# An antibody Fv against a heme-degrading monooxygenase

The binder covered two neighbouring surfaces of the heme-degrading monooxygenase from Shouchella clausii. One was a helical patch of aromatic and basic residues. The other centred on a strand whose backbone offered hydrogen bonds between hydrophobic side chains.

Target sequence: MVIVANKTLIRKGEGHKLVKRFDKIGKIEMQKGFLGLEVLVNAKEKEVDEVTISTRWETKADFHAWTKSEAFREAHSGRNARPDYILGNEIEFYDVEVVRMPIAQAQ

Starting Fv: VH: QVQLVQSGAEVKKPGASVKVSCKASGYDFDDYGINWVRQAPGQGLEWMGWINILFGQTNYAQKVQGRVTMTADTSTSTAYMDLRSLRSDDTAVYYCARNFGLNSNPRMDVWGQGTTVTVSS VL: DIVMTQTPLSLSVTPGQPASISCKSSQSELKSVLYLFLYWYLQKPGQPPQLLIYKASNRASGVPDRFSGSGSGTDFTLKISRVEAEDVGIYYCMQSFQGQGTFGQGTKVEIK

A model of the two together, with the target as the first chain:
């Protein structure tokens, strides 16, 4: 299981624009090996906004297949290709070694 | 060993096009972007743009926007830079350089040997 | 357009002596984060460039600790604590703010 974290630096006060792009379920949810997506906001006192898009995948190959899909191309076309509010980003891959889940409490 | 090997020198006339290749080896080609940087004779470095191979995204320097196309062939691990409507001031050594991961900001950790392109009337 | 201004453009150094190169960015906004996008490259004679410093102060893999970068806002500095013969070449600062790469003019470092 792999987490792909895209840490994005954004013009101060404009981070909500990137967050808004993820309000609705997209075609990524139907991709093979997709396990979830989280949009993380670092609300620190900085001259920039920091928003991280974190996706989880069964394998790195499943992530690569998505990036080559038409669904990916559609999500990253036009104004979505390079939004003016994005200053830079860093992408990290994490191998997930340990997962701990809450214990079910149903009787 | 991580390595970028470029195509050989080119001589072109004004108005022609040139396509420089950059073959990568020793790493997962899809996991890194490729930058292109040129250096005119006796002058400094000029960044031309980059391609994110995995995402199929490109970003070009404003000075060459509209004249350059950057592509990649993942089956051969080769990046290409096609420069059109050549002018004499496009005479330079053209370098490819591996970008640090898939980051959208240029950070070039491995460089090719360079390709001399001469544009003469 | 962003301009990266290096000073001096040429530097002649006695072996074993320090060297210092200045780089100034014309980017007037968001100065406090510019260091995240500031890099130094060395081009030795007859060679392609090589990365020395990223994020203004971090040495790239294999770069000797006699090289150090510093700076904040729009003003950055590369220092070589003791110049060696292998350090001869042209040093470039580069900024990649908003995904556009911009190199300085270069500083030629020679041994006396």

Residues are numbered sequentially along each chain, without an antibody numbering scheme, and heavy-chain and light-chain residues belong to the binder. All structures and outcomes were computed, and none was confirmed by experiment. Each variant was compared with the parent sequence, meaning the best design up to that point.

## The light chain around target Arg11

Light-chain E29Y, in CDR-L1, lowered predicted affinity. Glu29 had formed a salt bridge with target Arg11, which a neutral tyrosine cannot do. That may explain the loss, although the ring could not be placed reliably.

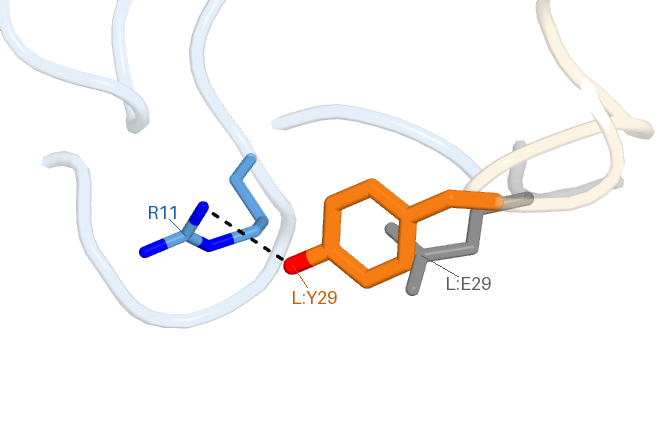
Light-chain E29Y beside target Arg11, with the old side chain gray, the new one orange and the target blue. Each close-up shows one of several predicted models, with close polar atoms joined by dashes; a bond that most other predictions lack is treated as absent in the text.

With light-chain L30Y and Q98R together, the modelled interface improved, and both were carried forward. In CDR-L1, Leu30 had touched only target Leu87, whereas the larger Tyr30 also reached Arg11 and Val48. In CDR-L3, Arg98 kept the glutamine's packing and backbone hydrogen bond with target Leu87 and added a bond to the Asp84 backbone. These gains apparently outweighed a positive charge placed near target Arg11 and the loss of the light-chain Glu29 salt bridge. Neither mutation could be credited alone.

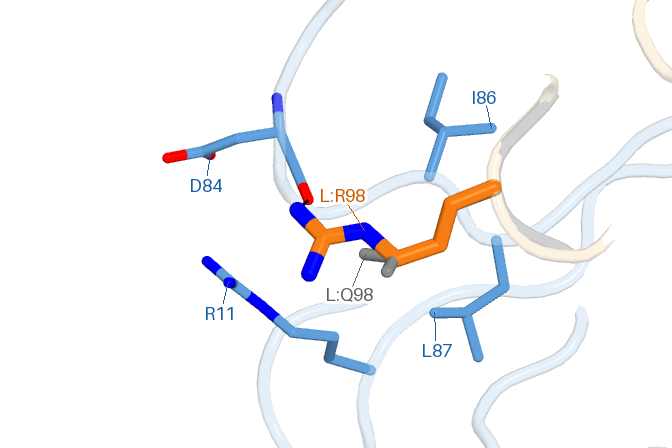
Light-chain Q98R with target Arg11, Asp84, Ile86 and Leu87.

## CDR-H3 along the strand

Heavy-chain S104T left predicted affinity about the same and was not kept. Ser104 had bonded to target Asn89 through both backbone and side chain. Threonine, which also carries a hydroxyl, preserved those bonds, while its added packing on Asn89 and bond to target Arg82 brought no net benefit.

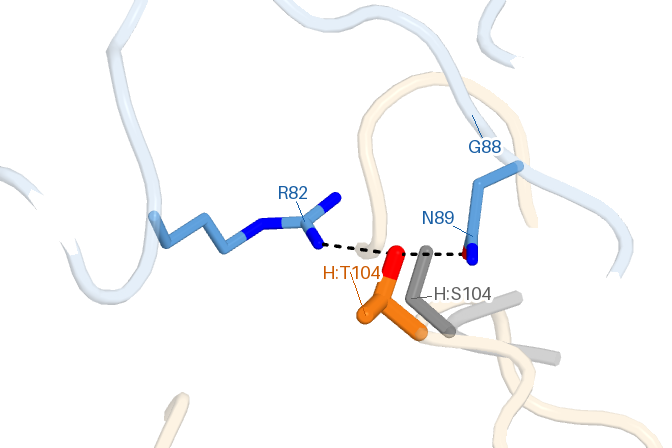
Heavy-chain S104T with target Arg82, Gly88 and Asn89.

Combining heavy-chain N103T and S104T made little difference in the model, so the parent sequence stayed. Asn103 had rested against target Glu90 and bonded to the Ile91 backbone. Thr103 bonded to the target Asn89 backbone instead, and Thr104 gained a bond there too, perhaps compensating.

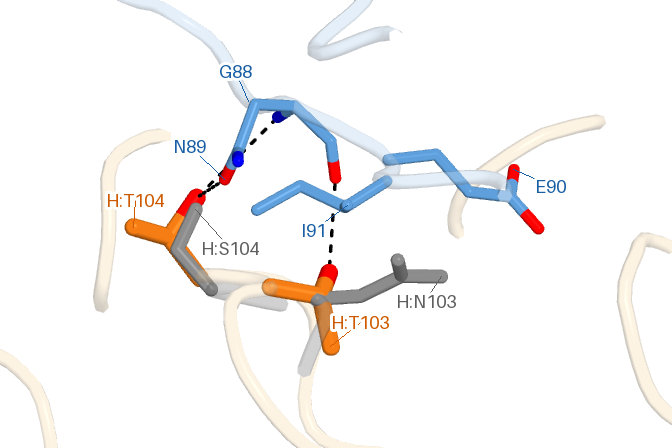
Heavy-chain N103T and S104T along target Gly88 to Ile91.

On its own, heavy-chain N103T was predicted to destabilize the complex. Thr103 lay against target Asn89 and Glu90 but lacked the bond to Ile91, plausibly because threonine has less reach than asparagine. Comparison with the double mutant suggested that S104T had offset this cost, despite offering nothing alone.

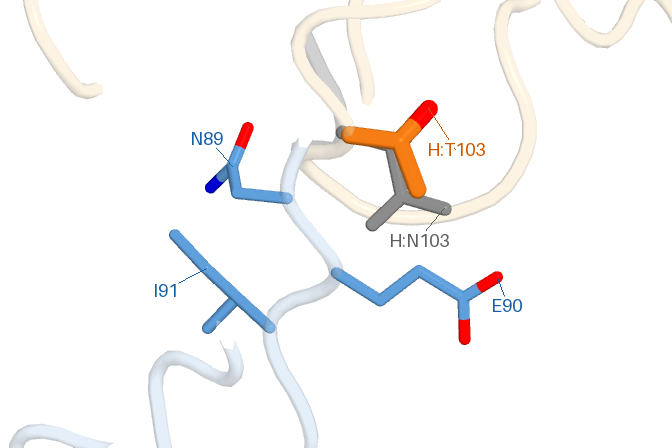
Heavy-chain N103T with target Asn89, Glu90 and Ile91.

The heavy-chain N105L variant was less likely to bind, by the model. The amide of Asn105 had bonded to the backbone of target Leu87 and Asn89, while leucine merely leaned on Glu90. A hydrocarbon side chain cannot satisfy exposed backbone groups, which probably accounts for the result.

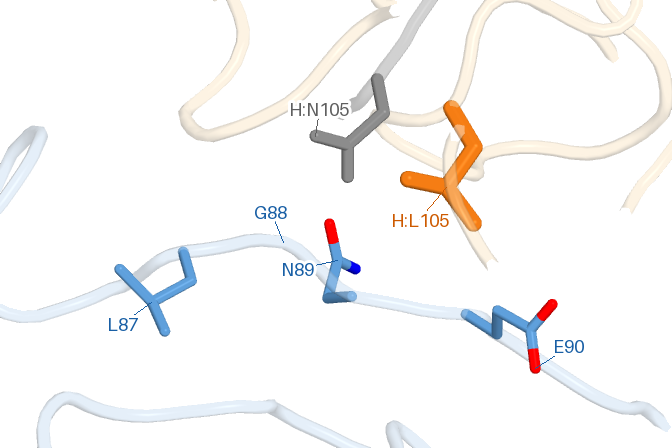
Heavy-chain N105L along target Leu87 to Glu90.

## The helical patch and the adjoining strand

The modelled interface deteriorated with heavy-chain F55M and N103H. Phe55, in CDR-H2, had nestled among target Phe63, Thr67, Phe72 and Ile91. Methionine kept only Phe72 of these and added a backbone bond to target Arg73. His103 retained the asparagine's contacts and also pressed against target Ile91. Lost aromatic packing was therefore a plausible cause, though the mutations were not separated.

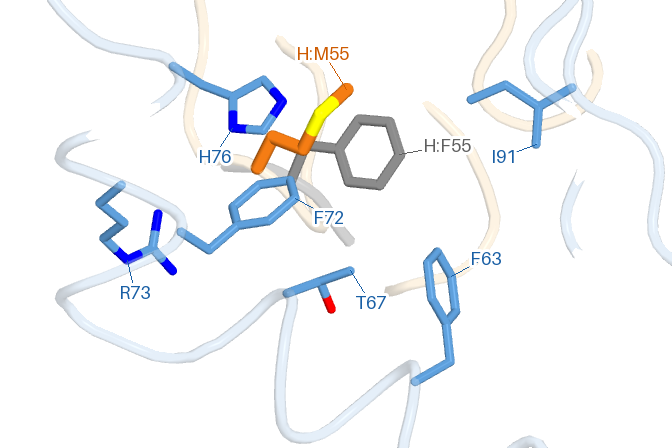
Heavy-chain F55M with target Phe63, Thr67, Phe72, Arg73, His76 and Ile91.

Heavy-chain F55L with light-chain Y30F gave far lower predicted affinity. The first removed the ring from the helical patch, and the second removed a hydroxyl from the side chain lying against target Arg11, Val48 and Leu87. Neither replacement had a dependable position in the model, so contacts could not explain the size of the drop.

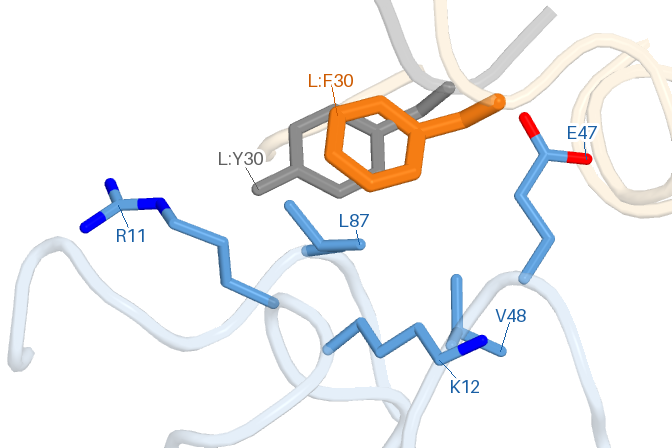
Light-chain Y30F with target Arg11, Lys12, Glu47, Val48 and Leu87.

Heavy-chain L54N, in CDR-H2, made binding less likely, by the model. Leu54 had covered target Phe63, His64 and Thr67. Asparagine bonded to His64 and Thr67, but both it and heavy-chain Phe55 lost touch with Phe63. New hydrogen bonds seemed a poor exchange for hydrophobic cover here.

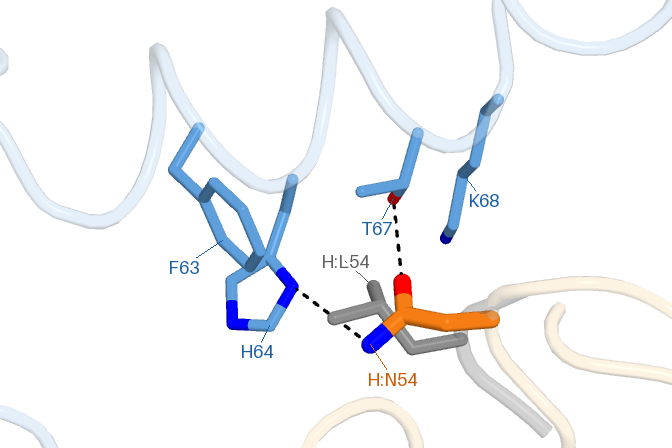
Heavy-chain L54N with target Phe63, His64, Thr67 and Lys68.

## Charged residues around the site

Predicted affinity fell when heavy-chain D30Y was paired with heavy-chain S104H. In CDR-H1, Asp30 had formed a salt bridge with target Lys68, whereas tyrosine only grazed Lys68 and Arg73. His104 kept the backbone bond to target Asn89 but replaced the hydroxyl's bond with packing. Heavy-chain Asp28 took over the Lys68 bridge, while heavy-chain Asp31 lost its links to target Lys60 and His64. Either mutation could have been responsible.

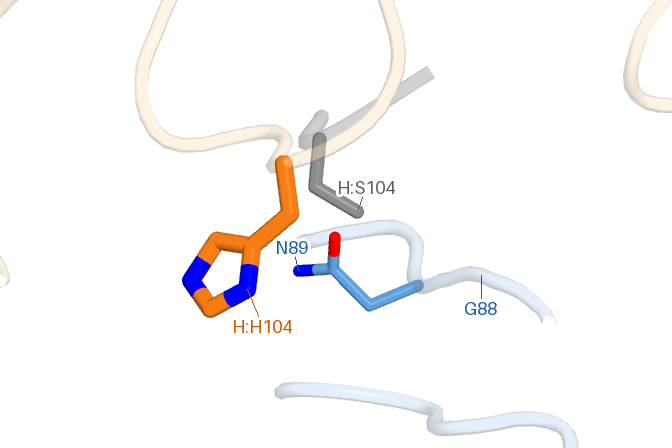
Heavy-chain S104H with target Gly88 and Asn89.

In CDR-L2, light-chain K55Y was predicted to make the complex less stable. The lysine's salt bridge with target Glu90 became a hydrogen bond from tyrosine, and heavy-chain Asn105 lost both its bonds to the strand. A neutral donor appeared to be an inadequate substitute for the positive charge.

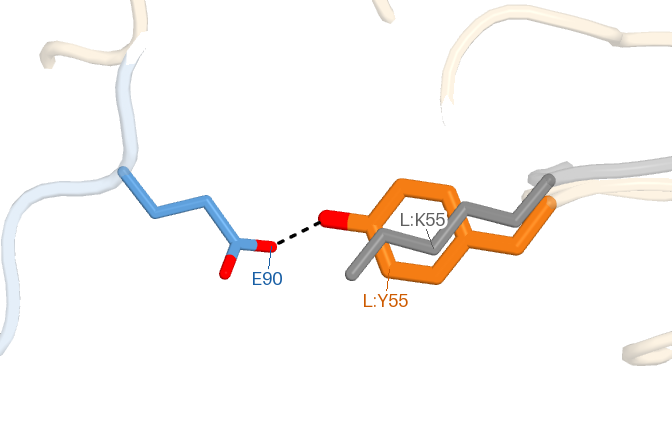
Light-chain K55Y beside target Glu90.

Heavy-chain Q57E, in CDR-H2, raised predicted affinity slightly and joined the parent sequence. Gln57 had only brushed target His76 and Ala81, while glutamate settled against Arg82. Attraction between opposite charges may have helped, although no salt bridge between the two appeared.

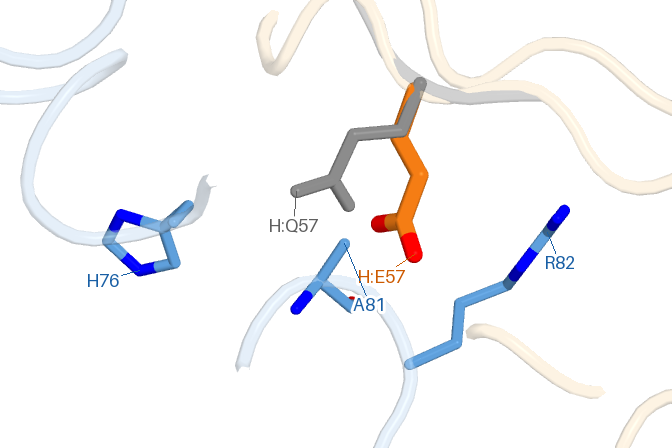
Heavy-chain Q57E with target His76, Ala81 and Arg82.

## Hydrophobic contacts of CDR-L3 and CDR-H2

Light-chain F97L was predicted to stabilize the complex and was carried forward. Phe97, in CDR-L3, had packed against target Leu87, which the smaller leucine scarcely reached. The contacts did not explain this gain.

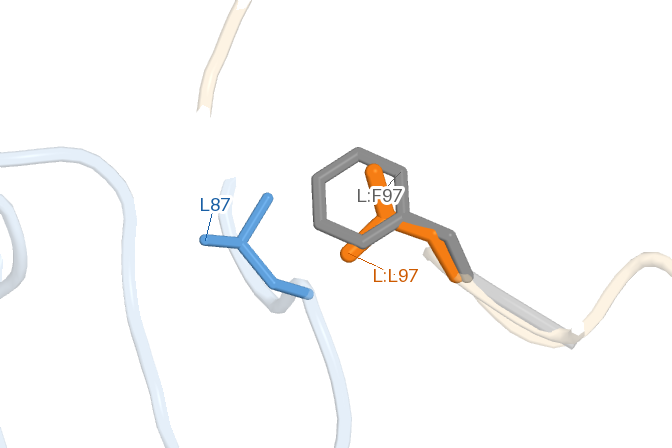
Light-chain F97L beside target Leu87.

With heavy-chain F55L alone, the modelled interface deteriorated. Leucine still met target Thr67 and Phe72 but no longer reached Phe63 or Ile91. As with methionine, a hydrophobic side chain seemed insufficient without the broad ring that spanned the helical patch and the strand.

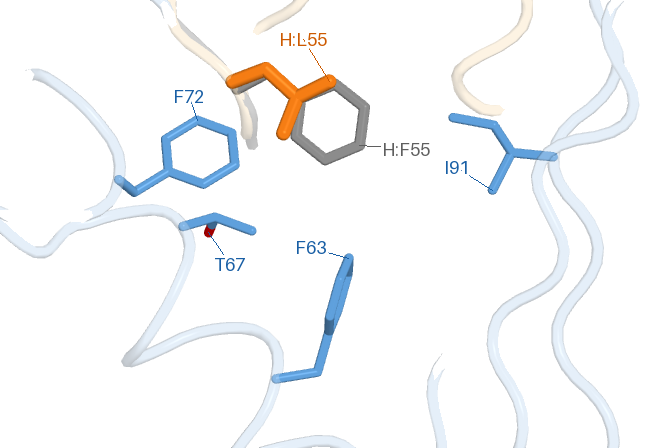
Heavy-chain F55L with target Phe63, Thr67, Phe72 and Ile91.

## CDR-H1 and the strand around target Asn89

A variant carrying heavy-chain D28T and S104T had lower predicted affinity. Asp28, in CDR-H1, had made no consistent contact, and threonine only skimmed target His64. Thr104 kept the bonds to target Asn89, but heavy-chain Leu54 and Phe55 each lost some helical packing. The earlier neutrality of S104T cast suspicion on D28T, which was not tested alone.

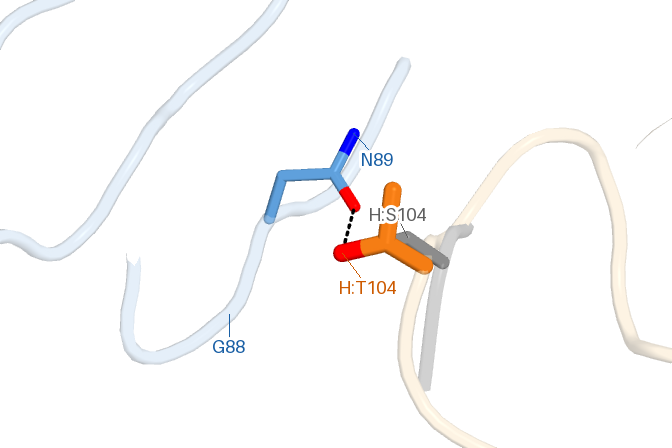
Heavy-chain S104T with target Gly88 and Asn89.

Heavy-chain N103T, retested in the updated parent sequence, was again predicted to destabilize the complex. Threonine traded the contacts with target Glu90 and Ile91 for a bond to the Asn89 backbone. Heavy-chain Asp31 also lost its salt bridge with target Lys60, so the cost may have extended beyond the strand.

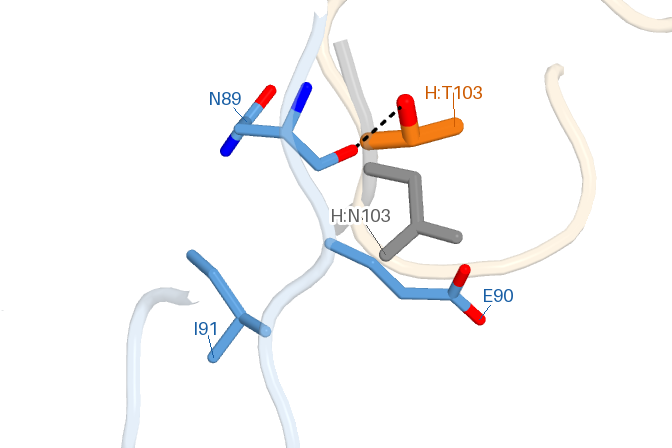
Heavy-chain N103T beside target Asn89, Glu90 and Ile91.

Heavy-chain S104T by itself left the modelled interface about as good as before and was not adopted. Threonine reproduced the serine's bonds to target Asn89 and added some packing. This result, in the same parent sequence, implicated D28T in the earlier pair, either alone or in combination with S104T.

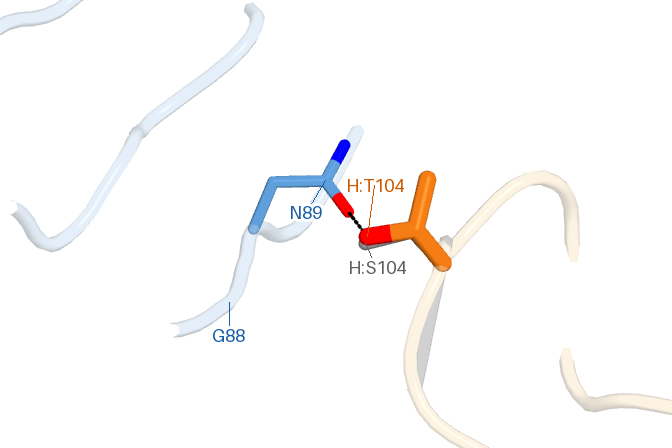
Heavy-chain S104T beside target Gly88 and Asn89.

## The whole interface

The best design combined light-chain L30Y, F97L and Q98R with heavy-chain Q57E. By the model it was far more likely to bind than the starting Fv, although confidence in its interface was moderate.

Final Fv: VH: QVQLVQSGAEVKKPGASVKVSCKASGYDFDDYGINWVRQAPGQGLEWMGWINILFGETNYAQKVQGRVTMTADTSTSTAYMDLRSLRSDDTAVYYCARNFGLNSNPRMDVWGQGTTVTVSS VL: DIVMTQTPLSLSVTPGQPASISCKSSQSEYKSVLYLFLYWYLQKPGQPPQLLIYKASNRASGVPDRFSGSGSGTDFTLKISRVEAEDVGIYYCMQSLRGQGTFGQGTKVEIK

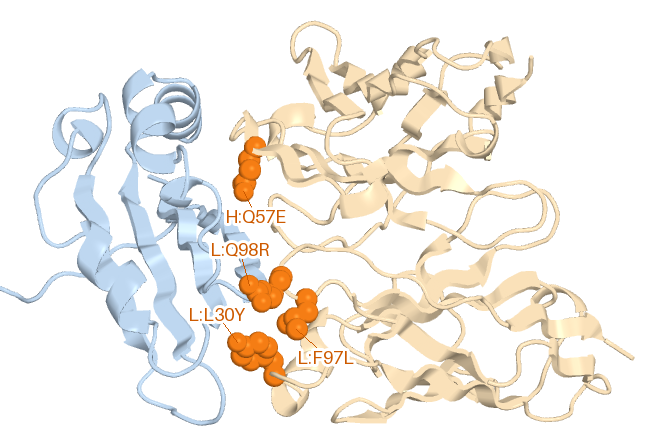
The final complex, with the target pale blue, the binder pale orange and the side chains that differ from the start as orange spheres.

On the helical patch, the predictions favored hydrophobic cover, with leucine at heavy-chain 54 and an aromatic ring at heavy-chain 55. Along the strand they favored hydrogen bonding, with asparagines at heavy-chain 103 and 105 and a small hydroxyl side chain, serine or threonine, at 104. Around these they favored complementary charges, most clearly light-chain Lys55 opposite target Glu90, and more tentatively an acidic CDR-H1 and heavy-chain Glu57.

Near target Leu87, the preferred light chain carried Tyr30 and Arg98 as a pair, with leucine at 97. The predictions argued against replacing salt-bridging residues with tyrosine, removing the ring at heavy-chain 55, or introducing threonine alone at heavy-chain 103. They also disfavored mismatched polarity, whether asparagine at heavy-chain 54 against the hydrophobic patch or leucine at heavy-chain 105 against the strand's backbone.